The target is an ArsR family transcriptional regulator from Enterococcus.

Target sequence: MIYWRSIMNVDGNIVSYMQDIFELLSCKTRLKIVLALNDRERSVNQLKSYLKISQSGISHQLAILRKHHLVSFRKNGRTRIYTLSDEHIEDMIRLLTIHAKE

Starting binder sequence: SREEDEAEFKRRIEAIYERALENGFSEERARLIKGAMEFVYEMWRSGRLSAEAVRQLLDFFAGFVSR

Modelled complex:
């Protein structure tokens, strides 16, 4: 697990990480998932209903996003509740959406 | 200087945005790319990125819009 503070202290690592994030967000499905999670925490079923994408499609994209530390989850029984990983990711997504609407 | 770096970054962000539009990106996608660059700029302003890191990321965006 790589914490944001560790990333920020090594310029080479932060540049590579940010490039990976922006490549990931160029996919419409992944962007929609990230925007939905920026609004509130959601389970896979809630994302499926909200975005009208198959459960396997949602699960696949969540696995990719989790591997790159954009999302995390907590368990509530057998259900995984997904969120954006931390406030820095939330701030990044907010700024992206603000400038995209201008 | 800091002022020179700021002027460079603002100029490059606008140039990359316009390049995306010229290369056929939709306005929506070009604005998303501009939002990403503005995020990088804000990280520099807050002391979280060096000017060199910003330049590397702007180089990445310039390449991305030229694909």
């Amino acid at each position: 697990m790589i914490y944001w503070r560790s990333i920020m202290n090594v310029d080479g690592n932060i540049v590579s990480y940010m490039q990976d994030i922006f490549e990931l967000l160029s996919c419409k499905t992944r962007l929609k998932i990230v925007l939905a999670l920026n609004d509130r925490e959601r389970s896979v079923n809630q994302l499926k209903s909200y975005l009208k994408i198959s459960q396997s499609g949602i699960s696949h994209q969540l696995a990719i996003l989790r591997k790159h530390h954009l999302v995390s989850f907590r368990k509530n029984g057998r259900t995984r509740i997904y969120t954006l990983s931390d406030e820095h990711i939330e701030d990044m997504i907010r700024l992206l959406t603000i400038h995209a609407k201008e | 200087s800091r002022e020179e770096d700021e002027a460079e970054f603002k100029r490059r962000i606008e140039a990359i945005y316009e390049r995306a539009l010229e290369n056929g990106f939709s306005e929506e996608r070009a604005r998303l790319i501009k939002g990403a660059m503005e995020f990088v700029y804000e990280m520099w302003r807050s002391g979280r990125l060096s000017a060199e890191a910003v330049r590397q990321l702007l180089d990445f965006f310039a390449g991305f819009v030229s694909r």

Nothing here was measured in a lab: the structures and the effect of every change are computed predictions.

## Trial 1: E28Q, A36H, F64Y

Together, E28Q, A36H and F64Y are predicted to impair binding. In the starting binder, Ala36 on helix 2 rests against the target's Phe22, Phe64 on helix 3 lies against target Glu23 and Ser26, and Glu28 has no lasting contact. The variant has no reliable binding pose, so its contacts cannot explain the result, and the starting design stays.

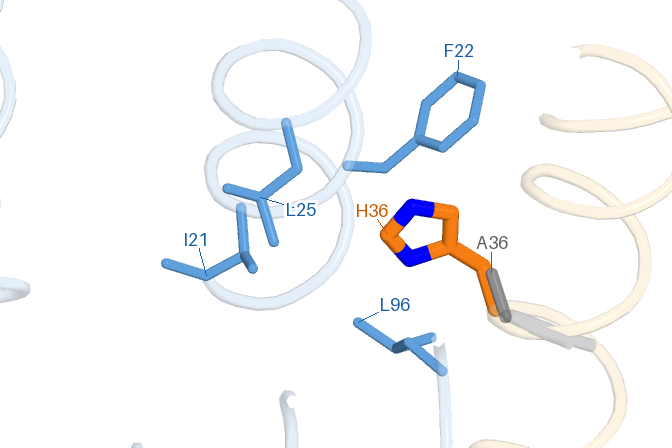
A36H beside target Ile21, Phe22, Leu25 and Leu96, with the old side chain in gray, the new one in orange and the target's residues in blue. Throughout, dashed lines are the polar contacts of just the one model drawn; a bond that most other predictions lack is treated as absent in the text.

## Trial 2: L32V, E38R, L57F

The combination of L32V, E38R and L57F is predicted to impair binding. The binder's Leu32 normally meets target Leu31 and Ala100, its Glu38 meets target His99, and its Leu57 meets target Val15 and Met18. Shortening one leucine, enlarging another and reversing a charge could each disturb the fit, but no dependable pose emerges to tell them apart.

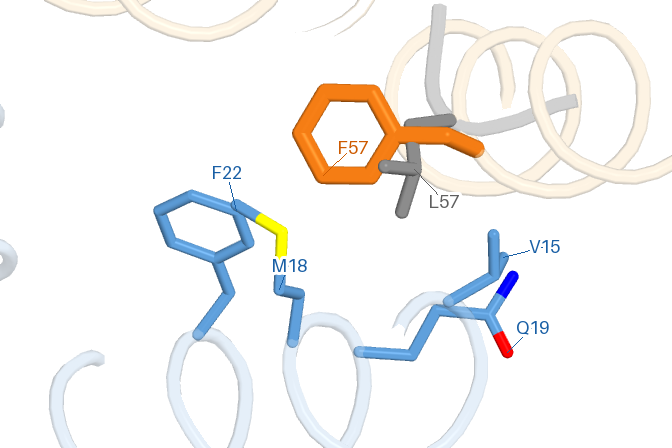
L57F with target Val15, Met18, Gln19 and Phe22.

## Trial 3: A36K, F61I, F64M

With A36K, F61I and F64M, the prediction is impaired binding. The binder's Ala36 and Phe61 both touch target Phe22. This variant puts a charge beside that nonpolar ring and removes aromatic rings from helix 3. Either might be costly, though the new contacts are too uncertain to read.

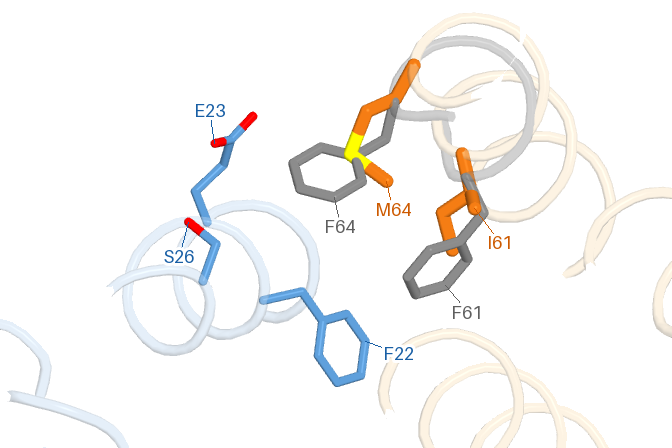
F64M and F61I overlaid on the earlier design's pose, with target Phe22, Glu23 and Ser26.

## Trial 4: L32V, L49E, F60M

L32V, L49E and F60M are predicted to impair binding as a set. Leu49, in a binder loop, sits against target Ile14, while the binder's Phe60 lies along target Gln19 and Glu23. A charged glutamate seems a poor partner for isoleucine, but the variant cannot be placed reliably, and the other substitutions may matter too.

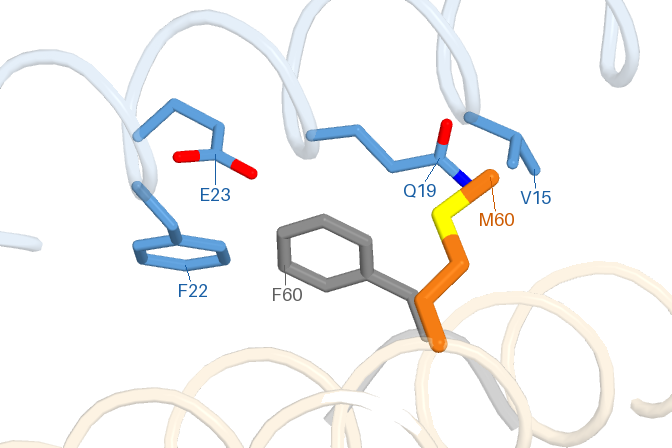
F60M overlaid on the earlier design's pose, with target Val15, Gln19, Phe22 and Glu23.

## Trial 5: R31E, F39A, R48K

Making R31E, F39A and R48K is predicted to impair binding. The binder's Arg31 donates a hydrogen bond to the backbone of target Glu102, which a glutamate side chain would not normally do. Binder Phe39 fills a hydrophobic patch of target Met18, Met92 and Leu95 that alanine would leave largely uncovered. Binder Arg48 only grazes target Met8. With no trustworthy pose, these losses are plausible causes at most.

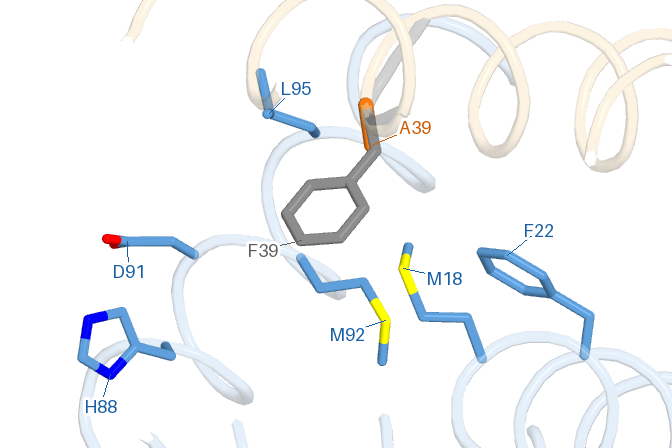
F39A overlaid on the earlier design's pose, with target Met18, Phe22, His88, Asp91, Met92 and Leu95.

## Trial 6: E28Q, A36H

The pair E28Q and A36H is predicted to impair binding. This is trial 1 with the binder's Phe64 left intact, so F64Y is not needed for the setback. Histidine needs more room beside target Phe22 than alanine does, but the pose is again too uncertain to show a cause. The starting binder remains the best design so far.

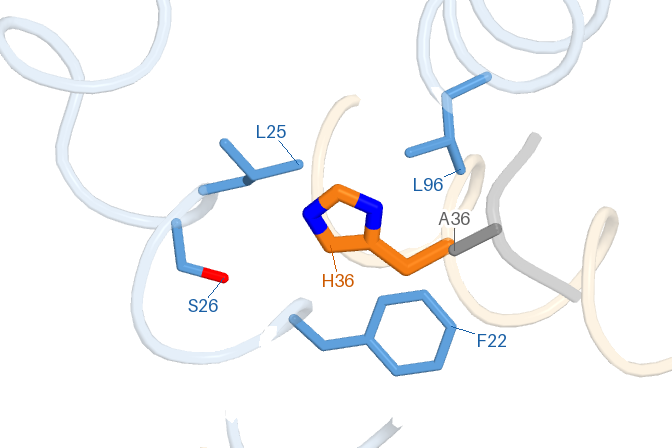
A36H with target Phe22, Leu25, Ser26 and Leu96.

## Trial 7: R29M, A36H, F64Y

R29M, A36H and F64Y are predicted to improve binding greatly. At binder position 29, arginine's hydrogen bond to the backbone of target Ser26 gives way to methionine lying against target Phe22. The binder's His36 keeps alanine's contact with Phe22 and also reaches target Ile21 and Leu96, while its Tyr64 shifts from target Glu23 and Ser26 onto Phe22. Binder Ile33 and Phe60 join them on that ring, and binder Met43 picks up target Ile14.

The likely benefit is a closer enclosure of the target's nonpolar Phe22. Trial 1 also had A36H and F64Y, so their value appears to depend on context. R29M may be what makes them work, but the absence of E28Q is another difference. All three substitutions carry forward.

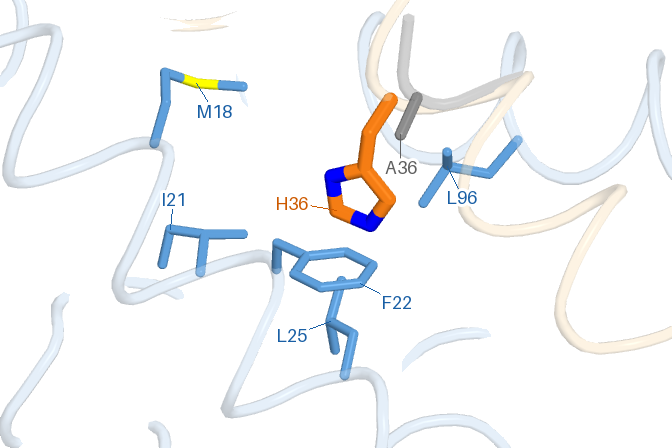
A36H with target Met18, Ile21, Phe22, Leu25 and Leu96.

## Trial 8: L32F, L49V

Relative to the new best design so far, L32F with L49V is predicted to impair binding. At binder position 32, leucine touches target Leu31 and Leu96, whereas phenylalanine meets target Phe22, Leu25 and Thr97. Binder Val49 keeps leucine's contact with target Ile14.

Elsewhere, binder Glu38 gains a hydrogen bond to target His99, but binder Arg31 loses its bond to the target's Glu102 backbone, and binder Leu57 lets go of target Val15. The larger ring may reseat the binder less favorably, though its effect is not isolated. Neither substitution is kept.

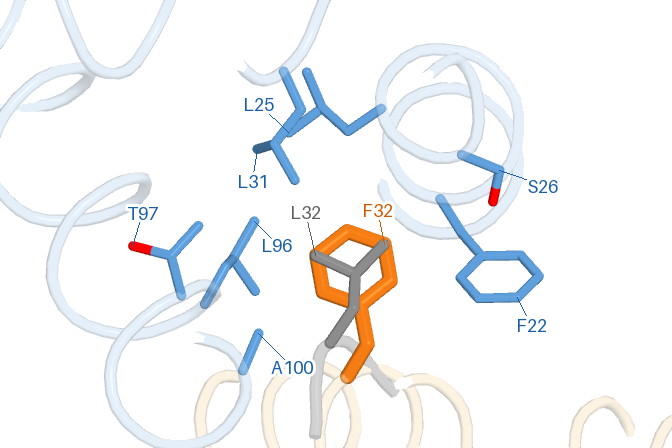
L32F with target Phe22, Leu25, Ser26, Leu31, Leu96, Thr97 and Ala100.

## Trial 9: F39K, A53E, F60Y

Taken together, F39K, A53E and F60Y are predicted to impair binding severely. Lysine brings a charge to where binder Phe39 nestles among target Trp4, Met18, Met92 and Leu95. Glutamate at binder position 53 could repel target Asp11, which the alanine touches, and F60Y adds a hydroxyl to a ring lying on target Gln19 and Phe22. No credible pose remains to test these ideas.

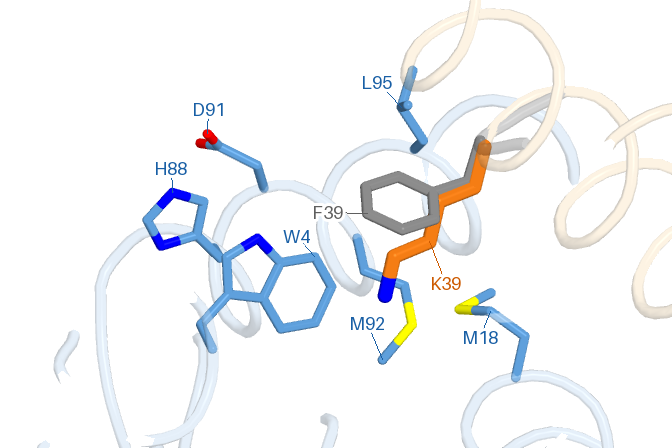
F39K overlaid on the earlier design's pose, with target Trp4, Met18, His88, Asp91, Met92 and Leu95.

## Trial 10: E38D, F39A, Y64R

E38D, F39A and Y64R are predicted to impair binding sharply, and the pose becomes unreliable. Aspartate shortens the binder's reach toward target His99, and arginine removes a ring from beside target Phe22. As in trial 5, alanine strips the binder's Phe39 ring from its hydrophobic patch. That repeat suggests the ring matters, although it is never changed alone.

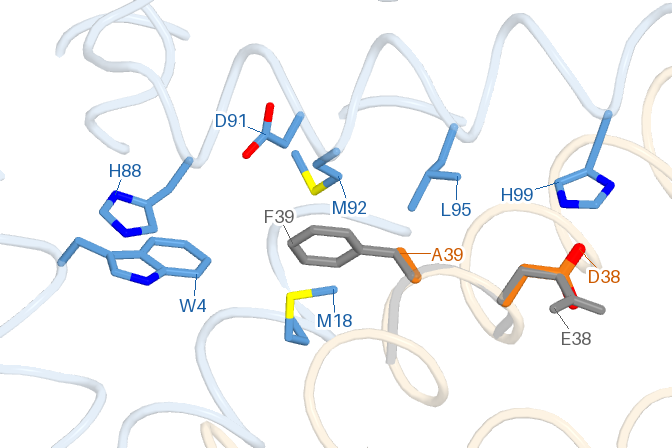
F39A and E38D overlaid on the earlier design's pose, with target Trp4, Met18, His88, Asp91, Met92, Leu95 and His99.

## Trial 11: E28Q, K34Y

Adding E28Q and K34Y is predicted to improve binding. The binder's Glu28 only brushes target Lys28, but Gln28 settles against target Leu31 and Ala100 and hydrogen-bonds to the Ala100 backbone. Its neutral amide can donate a hydrogen bond, which glutamate's carboxylate cannot. Binder Lys34 has no stable partner, while Tyr34 rests on target His99. Binder Leu32 also gains target Leu25, Thr97 and Ala100.

Both substitutions plausibly help secure helix 2 against the target's C-terminal end, and both carry forward. E28Q also appeared in trials 1 and 6, so its effect seems to depend on the surrounding sequence.

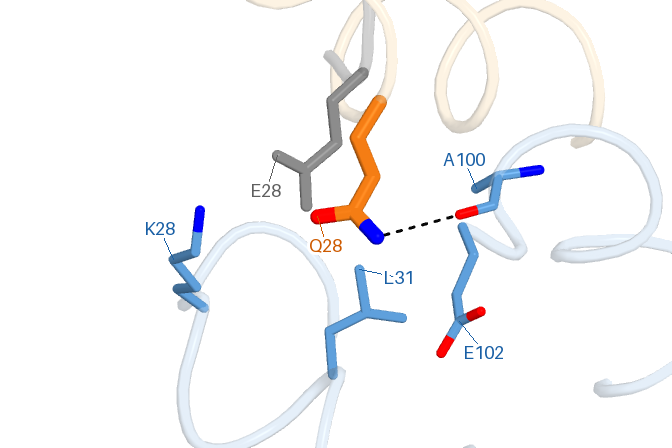
E28Q with target Lys28, Leu31, Ala100 and Glu102.

## Trial 12: F39L, F60H, F61L

For F39L, F60H and F61L, the prediction is greatly impaired binding. The binder's Phe39 now spans target Met18, Met92, Leu95 and Leu96, and its Phe60 and Phe61 both touch target Phe22. The variant has no convincing pose. Since leucine is still hydrophobic, the size and flat shape of these rings may matter, though the more polar histidine could also be responsible.

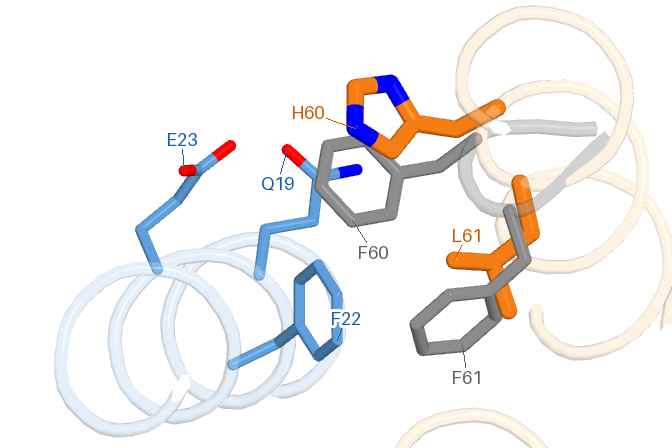
F60H and F61L overlaid on the earlier design's pose, with target Gln19, Phe22 and Glu23.

## Trial 13: V40I, S46K

V40I and S46K are predicted to leave binding about the same. Binder position 40 only skims target Met18 as either valine or isoleucine, and neither serine nor lysine at binder position 46 holds a contact here. The changes probably matter little because they add nothing to the interface, and they are not kept.

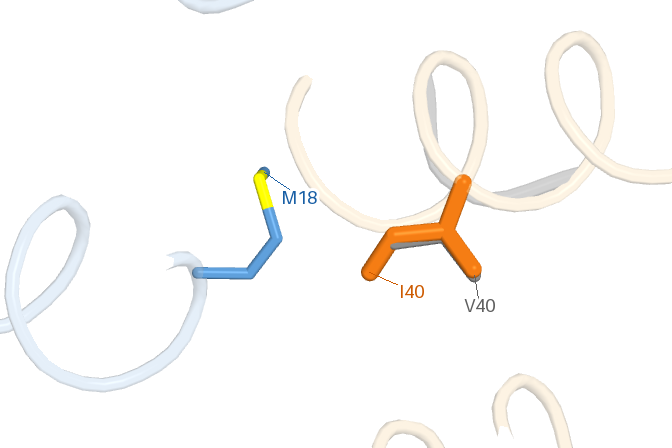
V40I with target Met18.

## Trial 14: L32A, L57E

Combining L32A with L57E is predicted to impair binding heavily. Alanine is too short to fill the space binder Leu32 occupies among target Phe22, Leu25, Leu31, Thr97 and Ala100. Glutamate puts a charge where binder Leu57 covers target Val15 and Met18. Lost hydrophobic packing is a reasonable explanation, but the variant cannot be positioned well enough to confirm it.

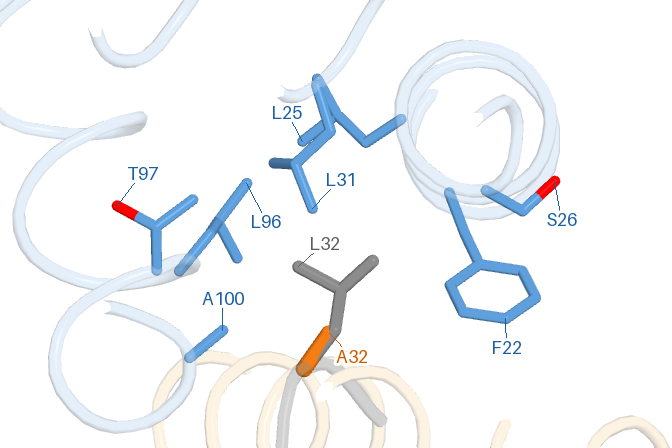
L32A overlaid on the earlier design's pose, with target Phe22, Leu25, Ser26, Leu31, Leu96, Thr97 and Ala100.

## Trial 15: E18R, R48A, Y64H

E18R, R48A and Y64H are predicted to improve binding. Position 18, on the binder's helix 1, stays out of contact, and binder His64 touches target Phe22 as tyrosine did. In the binder's loop, Arg48 grazes target Met1, Ile2 and Arg5, while Ala48 grazes target Arg5 and Ile14. Binder Ser50 and Ala53 lose their contacts with target Asp11, including a hydrogen bond from the serine.

These contacts do not explain the gain, although removing a positive charge near target Arg5 may ease repulsion. All three substitutions carry forward.

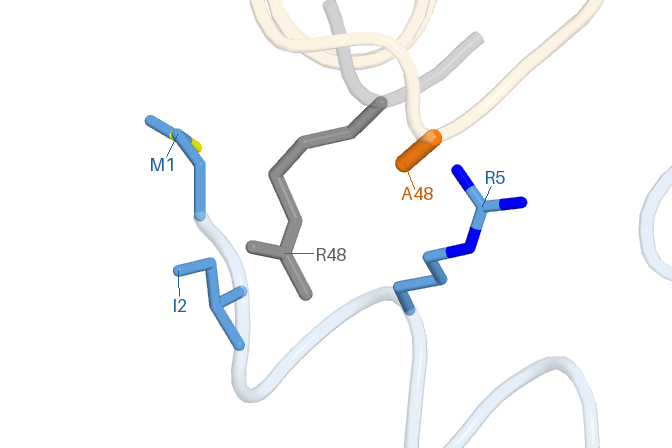
R48A with target Met1, Ile2 and Arg5.

## Trial 16: G35Y, F39W, L49Y

Introducing G35Y, F39W and L49Y is predicted to impair binding substantially. The binder's Gly35 sits just off target Leu95, Leu96 and His99, its Phe39 is already surrounded by nonpolar target residues, and its Leu49 touches target Ile14. Every replacement is bulkier, so crowding is a likely cause, though no reliable pose shows where.

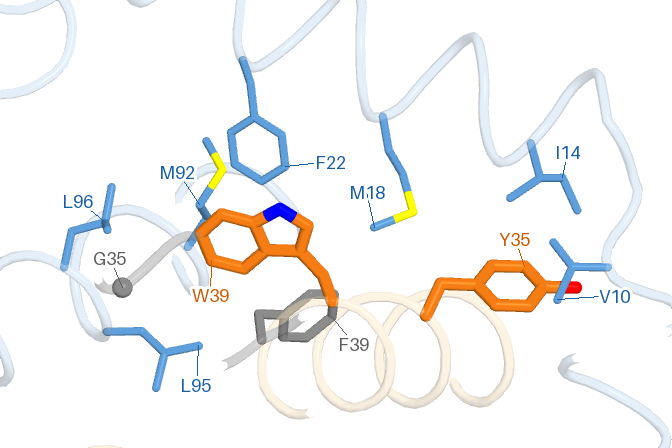
F39W and G35Y with target Val10, Ile14, Met18, Phe22, Met92, Leu95 and Leu96.

## Trial 17: L32K, A48F, F60N

L32K, A48F and F60N are predicted to impair binding by a wide margin. Lysine brings a charge into binder Leu32's mostly nonpolar site, and asparagine removes the binder's Phe60 ring from target Gln19, Phe22 and Glu23. Phenylalanine at binder position 48 adds bulk near target Arg5 and Ile14. The uncertain pose leaves their individual effects unknown.

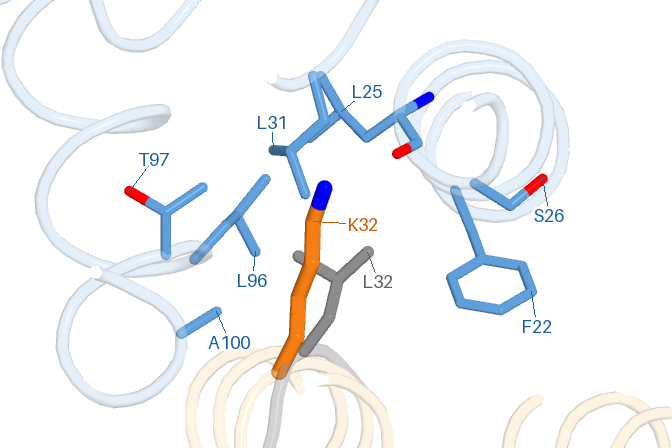
L32K overlaid on the earlier design's pose, with target Phe22, Leu25, Ser26, Leu31, Leu96, Thr97 and Ala100.

## What this target wants from a binder

The best design overall comes from trial 15 and carries E18R, E28Q, R29M, K34Y, A36H, R48A and F64H. It is predicted to bind far better than the starting design, with a confidently modelled interface.

Final binder sequence: SREEDEAEFKRRIEAIYRRALENGFSEQMARLIYGHMEFVYEMWRSGALSAEAVRQLLDFFAGHVSR

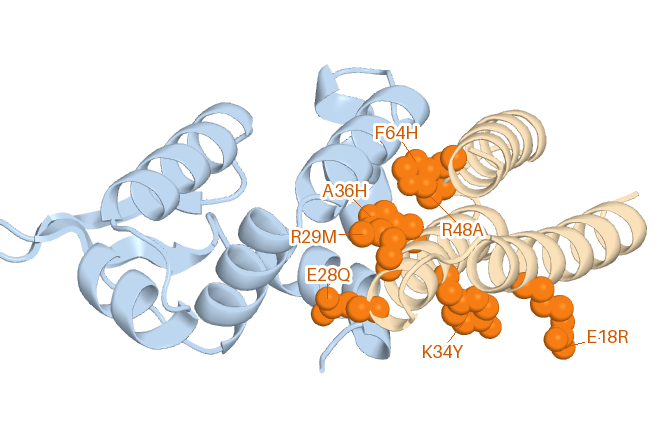
The whole final complex, with the target in pale blue, the binder in pale orange and side chains that differ from the start as orange spheres.

The predictions favor enclosing target Phe22 with nonpolar side chains and rings, here the binder's Ile33, His36, Phe60, Phe61 and His64. Binder Met29 arrives with the large predicted gain, though it ends up against target Ser26.

They also favor phenylalanine at binder position 39, facing target Trp4, Met8, Met18, Met92, Leu95 and Leu96, and leucine at binder position 32, among target Leu25, Leu31, Thr97 and Ala100. Every variant with a smaller, larger or charged residue at either position is predicted to bind less well, always alongside other substitutions. The binder's Leu49 and Leu57 extend the hydrophobic cover to target Ile14, Val15 and Met18.

Near the target's C-terminus, the predictions favor a neutral hydrogen-bond donor at binder position 28 for the Ala100 backbone, with the binder's Tyr34 ring and hydrogen-bonding Glu38 at target His99. They weigh against putting charges on the hydrophobic patches, removing the binder's central aromatic rings, or adding bulk where the fit is already close.